# How a Nanobody Meets the Helical, Acidic End of a YlxR Domain Protein

## The surface and its starting partner

The binder covers a mostly helical surface near the C-terminal end of its target, the YlxR domain-containing protein from Peptococcus. Acidic side chains dominate this surface, with greasy and small residues set between them. The binder is a nanobody, a single antibody domain that reaches its target mainly through three loops, CDR1, CDR2 and CDR3.

Target sequence: MSKKVPVRTCLACGEKFPKRDLMRIVRTPEGDFHLDPSGKMQGRGAYLCKQSTCLANSVLRKRLQASFKTSVDDDQFAHLLEEVSAYVDQQ

Starting nanobody sequence: QVQLQESGGGLVQPGGSLRLSCAASGRIFGRYSMSWFRQAPGKEREFVAVALRNGRGTFYADSVQGRFTVSRDDAKNTVYLQMNSLKPEDTAVYYCAIREFVGFILIPKYWGQGTQVTVSS

Modelled complex:
């Protein structure tokens, strides 16, 4: 068996999923957080699964801060939630 | 263009309650988030709360969590902010904002003119 499927850990629930089933979150060099559907955005990335329980998960902000080693203010987090909710609604 | 009209501001005692309303009119595609911001004298405008589209949930600034409740009536294109247990530090002009989605891409916010909330100590 020579085929290998990339796997990543969901930032919110901590479970592993095939990378293609996850949404990539990127912190840009300017310090902003964005959803990166194409995978082409510059910067460090983390992954979030599309389950509604993970989107509403109260630890998500803390996990985002820990993953990127930075504070995430209310407006930055609200903006990310708006992007994620819009993306999931299209699925 | 979208137009936003806030109402419900006023003078209230500490510990009191107010309910703000914001009605959106004009060209809206029906896929949007509605949010509240506030600005106290001499301070930068700060985020208060957002009501995400399609029942996706709400999010609140730490300073208002547990005291404020945001909700929306999509039939009226109206967002509400129920403010309970008001404190003097909640004194500010409250602005409502709307952001539409084109696909998953957010366009720039439209802002209302604001409504004054004053909590006298």
């Amino acid at each position: 068996m020579s085929k290998k499927v990339p796997v990543r850990t969901c930032l919110a629930c901590g479970e592993k999923f095939p990378k293609r089933d996850l949404m990539r979150i990127v912190r840009t060099p300017e310090g902003d957080f964005h959803l990166d559907p194409s995978g082409k955005m510059q910067g460090r990335g983390a992954y979030l699964c599309k389950q509604s329980t993970c989107l509403a998960n109260s630890v998500l902000r803390k996990r985002l801060q820990a993953s990127f080693k930075t504070s995430v203010d209310d407006d930055q987090f609200a903006h990310l939630l708006e992007e994620v909710s819009a993306y999931v609604d299209q699925q | 263009q979208v137009q936003l009209q806030e109402s419900g501001g006023g003078l209230v005692q500490p510990g009191g309650s107010l309910r703000l309303s914001c009605a959106a009119s004009g060209r809206i595609f029906g896929r949007y988030s509605m949010s509240w911001f506030r600005q106290a004298p001499g301070k930068e405008r700060e985020f208060v709360a957002v009501a995400l589209r399609n029942g996706r949930g709400t999010f609140y600034a730490d300073s208002v969590q547990g005291r404020f409740t945001v909700s929306r009536d999509d039939a009226k294109n109206t967002v509400y902010l129920q403010m309970n247990s008001l404190k003097p530090e909640d004194t500010a002009v409250y602005y409502c904002a709307i952001r539409e989605f084109v696909g998953f891409i957010l366009i720039p916010k439209y802002w209302g003119q604001g409504t004054q909330v004053t909590v006298s100590s």

Numbering runs sequentially along each chain. In the starting model, binder Phe59 covers the target's Phe77, Ala78 and Leu81, while binder Leu52 lies on the target's Leu81 and Glu82. At the far edge, binder Arg53 and Arg56 form salt bridges with the target's Asp89, and binder Asn54 hydrogen-bonds to it. From CDR3, binder Leu106 sits against the target's Glu83.

Every structure and every ranking here is a computed estimate, not a laboratory measurement, so whether any of these proteins binds is unknown. Each mutant is compared with the parent sequence, the best design so far, and replaces it only if superior.

## CDR2 along the helix

The first mutant combines valine 50 to isoleucine with leucine 52 to asparagine. It is inferior by the score, and the parent sequence stands. Val50 only grazes the target's Ala78 and Glu82, whereas Leu52 rests on the target's Leu81 and Glu82. The mutant's placement is too uncertain for its new contacts to be read. Polar asparagine is probably a poorer partner for the target's Leu81, but the two substitutions are not separated.

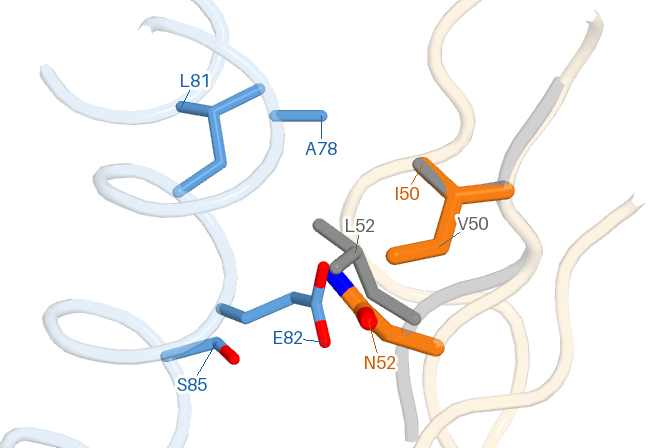
Valine 50 to isoleucine and leucine 52 to asparagine, laid onto the earlier pose, with old side chains gray, new ones orange, and the target's Ala78, Leu81, Glu82 and Ser85 blue. Dashes in these pictures mark polar contacts in a single prediction; some don't hold up in repeat predictions, and the text doesn't count them.

Next come arginine 56 to phenylalanine and phenylalanine 104 to lysine. This mutant is superior by the score, and both substitutions enter the parent sequence. Arg56 had a salt bridge with the target's Asp89 and contact with its Ser85. Phe56 gives up the salt bridge but spreads over the target's Leu55, Ser85, Val88 and Asp89. In CDR3, Phe104 leaves the target's Pro37 and Tyr87, and Lys104 finds no lasting contact. The broader greasy contact at 56 may help, though the pair shares the credit.

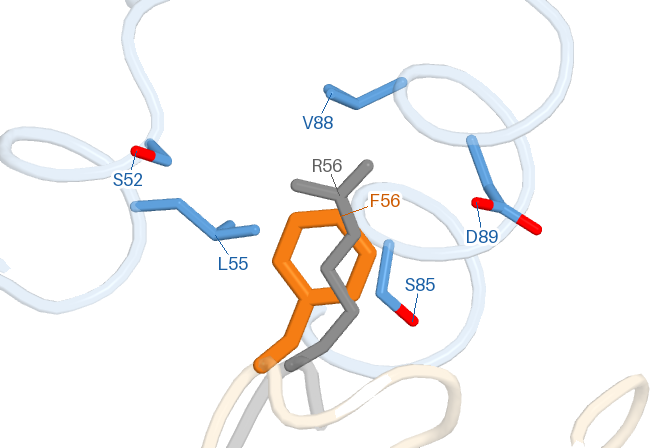
Arginine 56 to phenylalanine beside the target's Ser52, Leu55, Ser85, Val88 and Asp89.

Four substitutions follow: serine 33 to glycine, leucine 52 to methionine, arginine 53 to glycine and leucine 106 to phenylalanine. The result is far inferior by the score. In the parent sequence, Ser33 touches the target's Glu82, Leu52 covers Leu81 and Glu82, and Arg53 pairs with Asp89 while lying along Ser85 and Ala86. Leu106 rests on the target's His79, Glu82 and Glu83. No dependable arrangement emerges for the mutant. Glycine has no side chain with which to replace the contacts of Ser33 or Arg53, a likely but unisolated part of the loss.

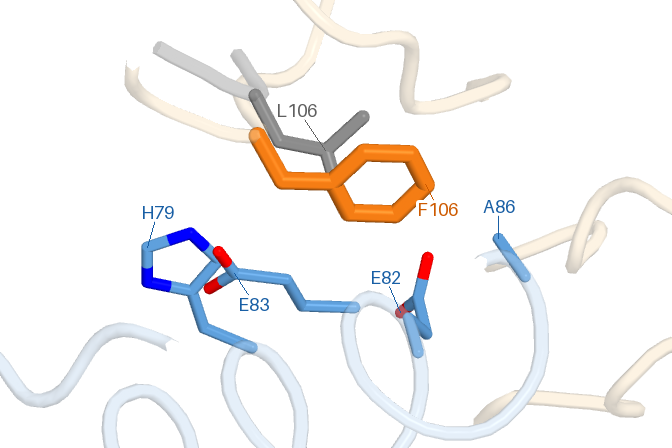
Leucine 106 to phenylalanine near the target's His79, Glu82, Glu83 and Ala86.

The next mutant carries isoleucine 28 to threonine, methionine 34 to phenylalanine, phenylalanine 56 to tyrosine and lysine 104 to phenylalanine. By the score it is inferior. Yet Tyr56 keeps all the target contacts of Phe56, adds the target's Ser52 and gains a hydrogen bond to Asp89. Positions 28 and 34 touch nothing before or after, and Phe104 merely brushes the target's Glu83. Elsewhere, binder Arg99 loses its contact with the target's His79. These contacts do not explain the ranking.

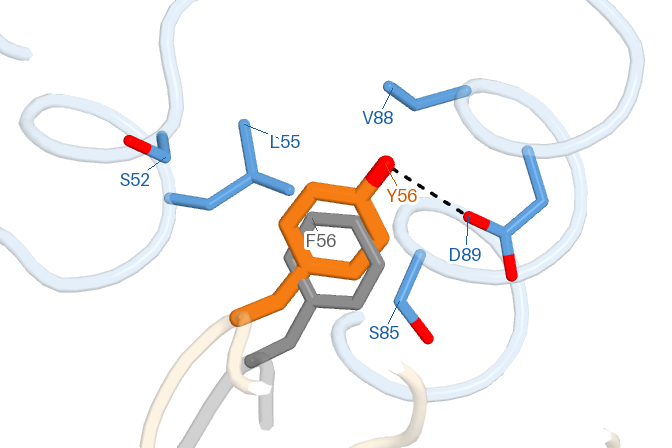
Phenylalanine 56 to tyrosine beside the target's Ser52, Leu55, Ser85, Val88 and Asp89.

## The center of CDR2, between Glu82 and Asp89

Leucine 52 to tyrosine and arginine 53 to phenylalanine make a mutant that is far inferior by the score. Leu52 had covered the target's Leu81 and Glu82, and Arg53 had reached Ser85, Ala86 and Asp89, with a salt bridge to the last. The mutant's own contacts cannot be read with confidence. One plausible factor is that phenylalanine offers no polar group to the target's Ser85 and Asp89, but tyrosine 52 may matter as much.

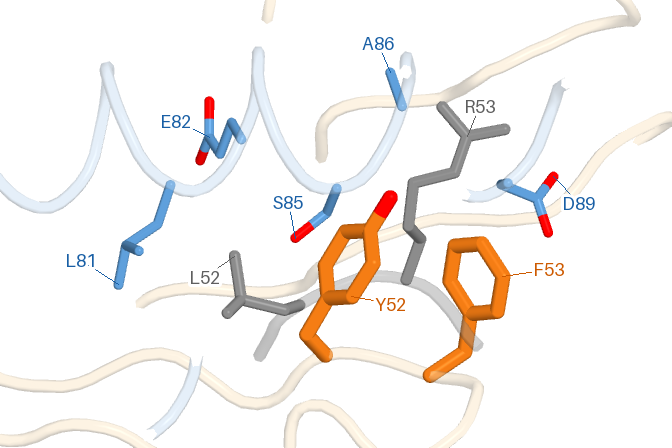
Leucine 52 to tyrosine and arginine 53 to phenylalanine, with the target's Leu81, Glu82, Ser85, Ala86 and Asp89.

A single substitution, valine 50 to aspartate, gives a clean test, and the mutant is far inferior by the score. Val50 sits against the target's Glu82, and aspartate brings a negative charge to that negative neighbor. Repulsion is the natural inference, although the model no longer settles on a reliable placement that would show it.

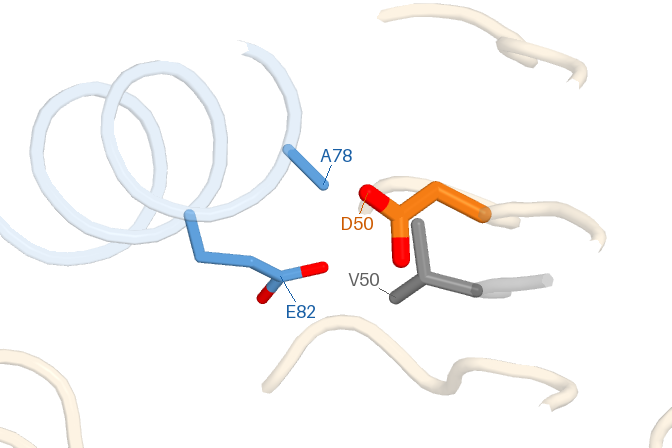
Valine 50 to aspartate near the target's Ala78 and Glu82.

Methionine 34 to phenylalanine, asparagine 54 to arginine, phenylalanine 56 to tyrosine and valine 102 to lysine come together in a mutant that is also far inferior by the score. Asn54 hydrogen-bonds to the target's Asp89 and lies against it, while Phe56 covers Leu55, Ser85, Val88 and Asp89. Met34 and Val102 have no steady contact to lose. The mutant's interface is unresolved. Arginine's charge should suit Asp89, so its greater bulk at 54 may be the difficulty, but four simultaneous changes leave this open.

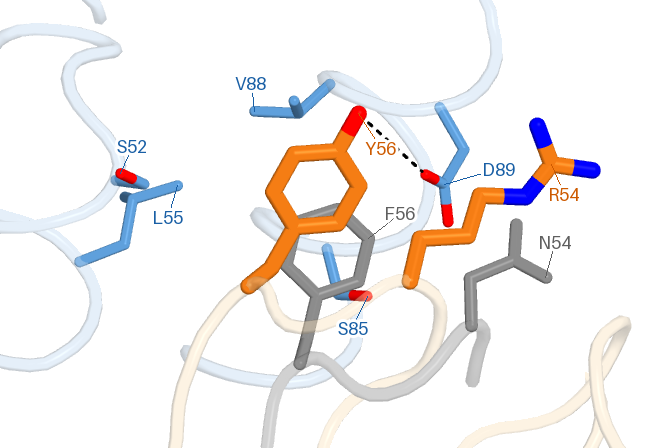
Asparagine 54 to arginine and phenylalanine 56 to tyrosine, with the target's Ser52, Leu55, Ser85, Val88 and Asp89.

Phenylalanine 56 to threonine joins arginine 99 to tyrosine, and this mutant is inferior by the score. Thr56 keeps none of the contacts Phe56 made with the target's Leu55, Ser85, Val88 and Asp89. Tyr99 still touches Glu82 but loses Arg99's salt bridges to Asp75 and Glu82, along with its contact with His79. Binder Arg31 gains a salt bridge with the target's Asp89, evidently not enough to compensate. Threonine is probably too small to cover what phenylalanine covered, though the loss at 99 is mixed in.

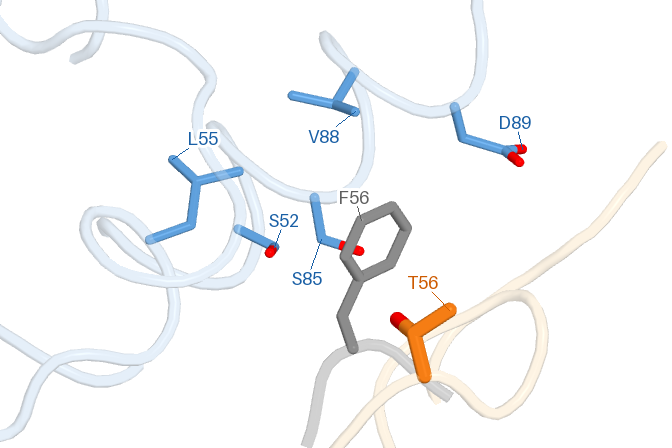
Phenylalanine 56 to threonine beside the target's Ser52, Leu55, Ser85, Val88 and Asp89.

## Ser85, Ala86 and the reach of CDR3

Here arginine 53 becomes glutamine, phenylalanine 101 isoleucine, isoleucine 107 glycine and lysine 109 arginine. Arginine 53 to glutamine and its three companions yield a mutant that is superior by the score, and all four substitutions pass into the parent sequence. Gln53 gives up the salt bridge with the target's Asp89 but hydrogen-bonds to both the side chain and the backbone of Ser85. Ile101 now rests on the target's Ala86, where Phe101 had no lasting contact. Arg109 forms a salt bridge with Glu82, which Lys109 did not, and position 107 stays clear of the target. The new polar and charged contacts may contribute, but the improvement belongs to the group.

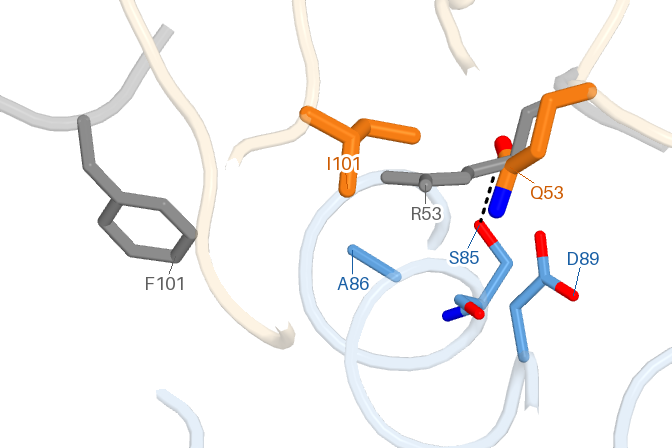
Arginine 53 to glutamine and phenylalanine 101 to isoleucine, with the target's Ser85, Ala86 and Asp89.

Phenylalanine 56 to proline and leucine 106 to phenylalanine produce a mutant that is far inferior by the score. In the parent sequence, Phe56 lies over the target's Leu55, Ser85, Val88 and Asp89, and Leu106 rests on Glu82 and Glu83. Neither replacement can be placed reliably. Proline lacks the aromatic ring that covers this patch, a reasonable partial explanation, with phenylalanine 106 as a possible second cause.

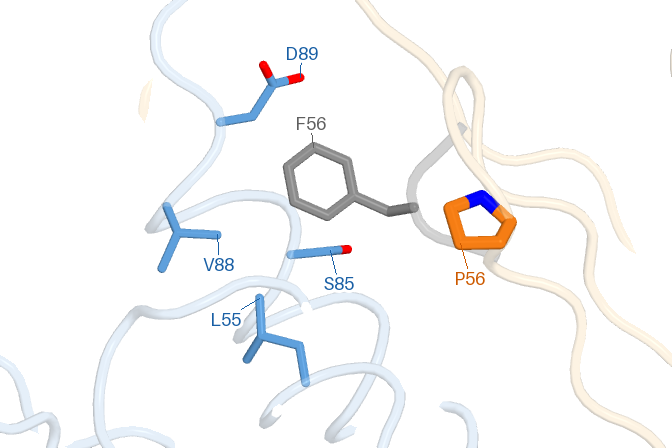
Phenylalanine 56 to proline, laid onto the earlier pose, with the target's Leu55, Ser85, Val88 and Asp89.

Methionine 34 to phenylalanine now appears alone, and the mutant is neither superior nor inferior by the score. The parent sequence therefore keeps Met34. Neither side chain touches the target. Small changes appear elsewhere: binder Val50 and Arg99 gain contacts with the target's Glu82, while Ser33 loses one. Distance from the target probably explains why the score hardly responds.

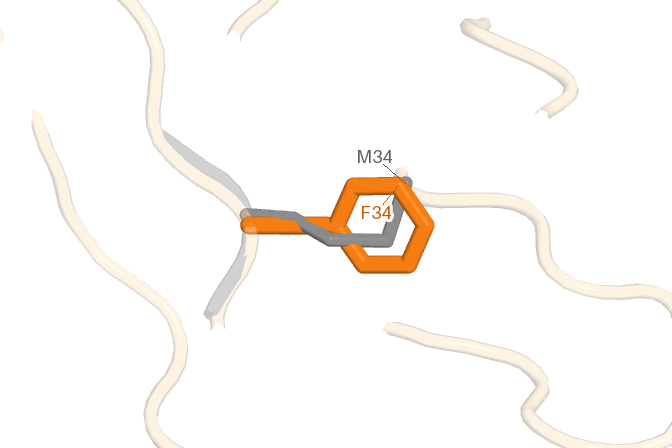
Methionine 34 to phenylalanine, with no target residue close enough to be drawn.

## The Asp89 edge and the turn of CDR3

Asparagine 54 to aspartate and glycine 103 to proline give a mutant that is far inferior by the score. Asn54 hydrogen-bonds to the target's Asp89, and Asp54 has no steady contact there. Gly103 had only skimmed the target's Ala86, and Pro103 does not hold even that. Two like charges facing each other at 54 and Asp89 offer a likely reason, though proline's effect is not separated.

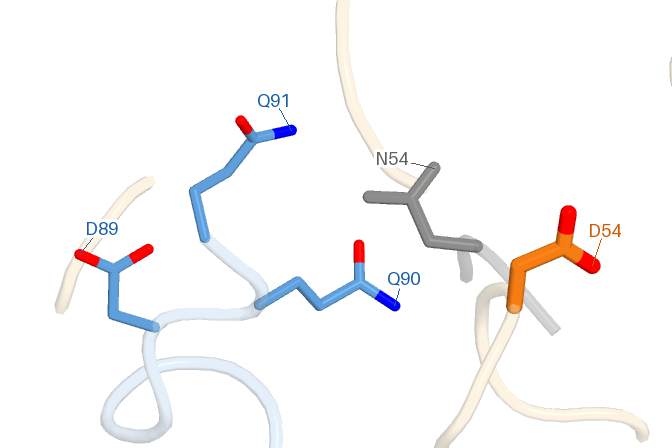
Asparagine 54 to aspartate near the target's Asp89, Gln90 and Gln91.

Glutamine 53 to tyrosine, phenylalanine 59 to arginine, isoleucine 101 to methionine and lysine 104 to tryptophan form the next mutant, which is far inferior by the score. The binder settles differently on the target. Tyr53 loses the hydrogen bonds to Ser85, and Met101 moves from the target's Ala86 to Leu81. Phe59 had covered the target's Asp74, Phe77, Ala78 and Leu81, but Arg59 only skims Ala86 and Gln90. Trp104 leaves the target's Tyr87 and occupies much of Phe59's old ground. Charged arginine is probably ill suited to that greasy patch, though four substitutions share the loss.

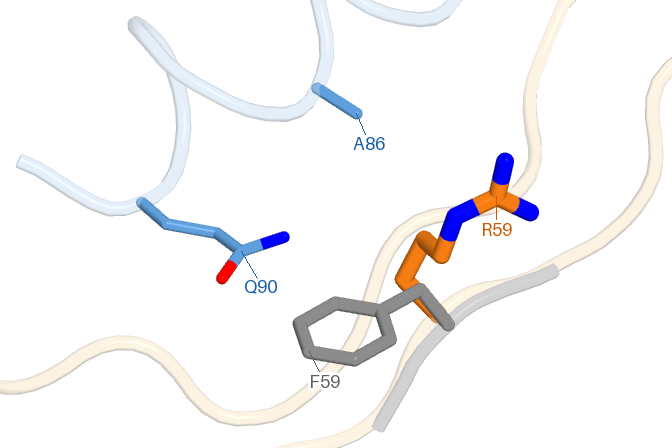
Phenylalanine 59 to arginine, with the old binder laid onto the new pose, near the target's Ala86 and Gln90.

Glutamine 53 to arginine and lysine 104 to phenylalanine restore two residues of the starting nanobody. The mutant is far inferior by the score, and its binder shifts on the target. Arg53 has no steady contact, so the hydrogen bonds of Gln53 to Ser85 are gone. Phe104 touches the target's Pro37, Ala86 and Tyr87, more than Lys104 did, but loses the hydrogen bond to the backbone of Tyr87. The lost polar contacts may outweigh the added greasy one.

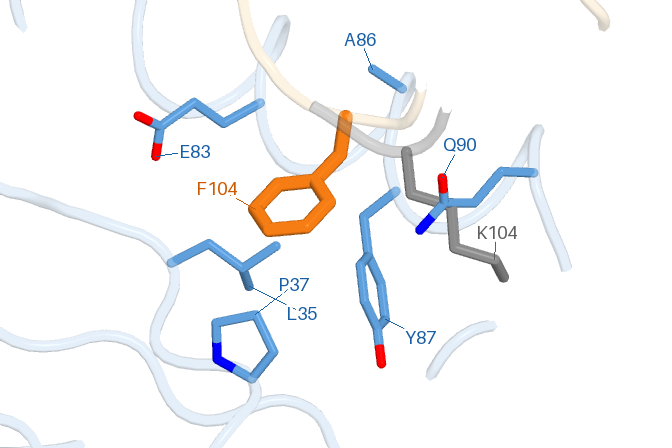
Lysine 104 to phenylalanine, with the target's Leu35, Pro37, Glu83, Ala86, Tyr87 and Gln90.

## The acidic ridge beneath CDR1 and CDR3

Arginine 31 to threonine, valine 50 to threonine, leucine 52 to arginine and leucine 106 to glutamate together give a mutant that is far inferior by the score. Arg31 forms a salt bridge with the target's Asp89, Leu52 covers Leu81 and Glu82, and Leu106 lies on Glu82 and Glu83. Val50 makes only slight contact. The new interface is not resolved. Glutamate 106 would face two glutamates, so repulsion is a fair inference for part of the loss.

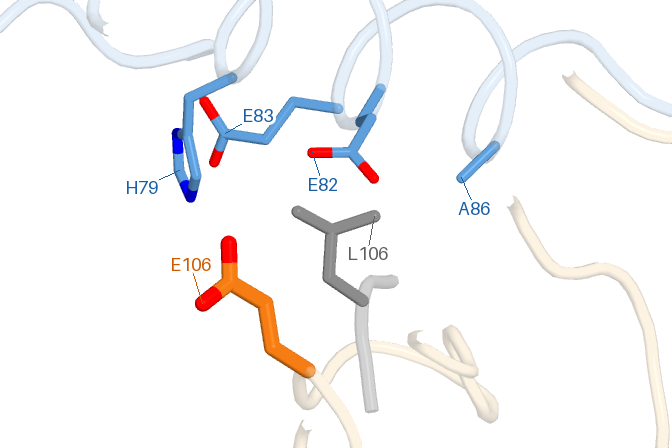
Leucine 106 to glutamate, laid onto the earlier pose, with the target's His79, Glu82, Glu83 and Ala86.

Another foursome brings arginine 31 to lysine, asparagine 54 to glutamate, arginine 99 to aspartate and leucine 106 to valine. It, too, is far inferior by the score. Lysine keeps the positive charge of Arg31, and valine keeps a greasy, if shorter, side chain at 106. The other two place negative charges near the target's Asp89 and Glu82, where Asn54 had a hydrogen bond and Arg99 a light touch. Like-charge repulsion is the simplest inference, but the model gives no trustworthy contacts to confirm it.

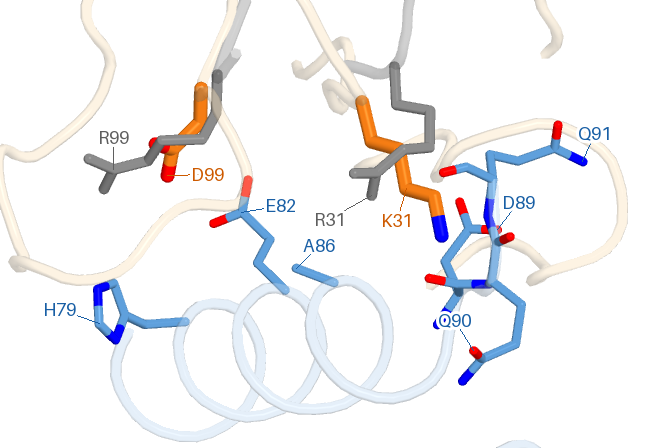
Arginine 31 to lysine and arginine 99 to aspartate, laid onto the earlier pose, with the target's His79, Glu82, Ala86, Asp89, Gln90 and Gln91.

Valine 102 to arginine stands alone in its mutant, which is superior by the score and becomes the parent sequence. Neither Val102 nor Arg102 has a steady contact with the target, so the contacts do not account for the gain. An added positive charge may suit an acidic surface even from a distance, but that remains a guess.

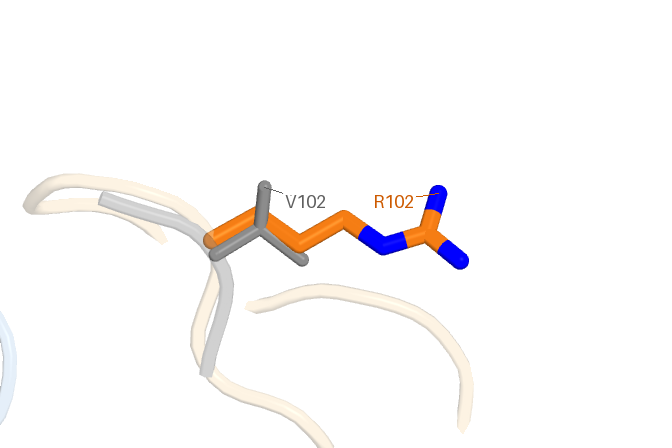
Valine 102 to arginine, with no target residue close enough to be drawn.

## The complex as a whole

The mutant with arginine 102 is the overall best, and it is far superior to the starting nanobody by the score. It carries seven substitutions: glutamine 53, phenylalanine 56, isoleucine 101, arginine 102, lysine 104, glycine 107 and arginine 109.

Final nanobody sequence: QVQLQESGGGLVQPGGSLRLSCAASGRIFGRYSMSWFRQAPGKEREFVAVALQNGFGTFYADSVQGRFTVSRDDAKNTVYLQMNSLKPEDTAVYYCAIREIRGKILGPRYWGQGTQVTVSS

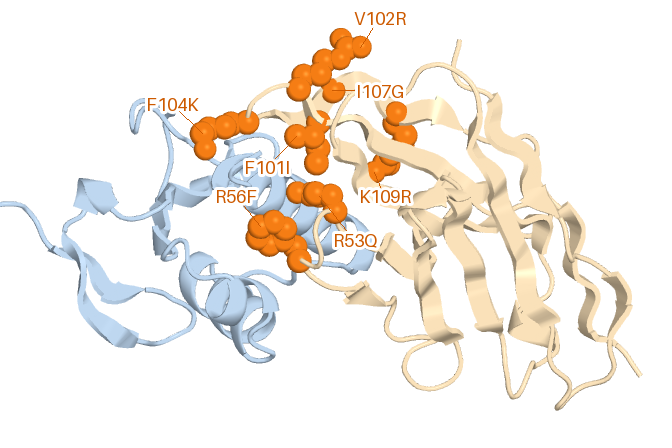
The whole final complex, with the target pale blue, the binder pale orange, and the side chains that differ from the start shown as orange spheres.

## What this surface asks of a binder

The predictions favor greasy side chains at the core of CDR2. Phe59 covers the target's Phe77, Ala78 and Leu81, and Phe56 covers Leu55 and Val88. Threonine and proline at 56 appear only in inferior mutants. So does tyrosine, despite keeping the contacts, so touching more of the target does not guarantee a better ranking. Leucine is favored at 52 and 106, where every replacement tried falls in an inferior group, though none is tested alone.

Polar needs are more local. Asparagine is favored at 54, beside the target's Asp89, with arginine, aspartate and glutamate all appearing in far inferior combinations. Glutamine at 53 suits Ser85 in the final design, but arginine also served there in earlier parent sequences, so the preference may depend on its neighbors.

Positive charge fits the acidic ridge: binder Arg31 pairs with the target's Asp89, and Arg109 with Glu82. Arginine at 102 is favored on its own evidence, without a contact to explain it, while position 34 tolerates methionine or phenylalanine equally.

The clearest thing to avoid is negative charge facing the target's Glu82, Glu83 or Asp89. Aspartate at 50 shows this alone; acidic residues at 54, 99 and 106 agree, but only in company with other substitutions.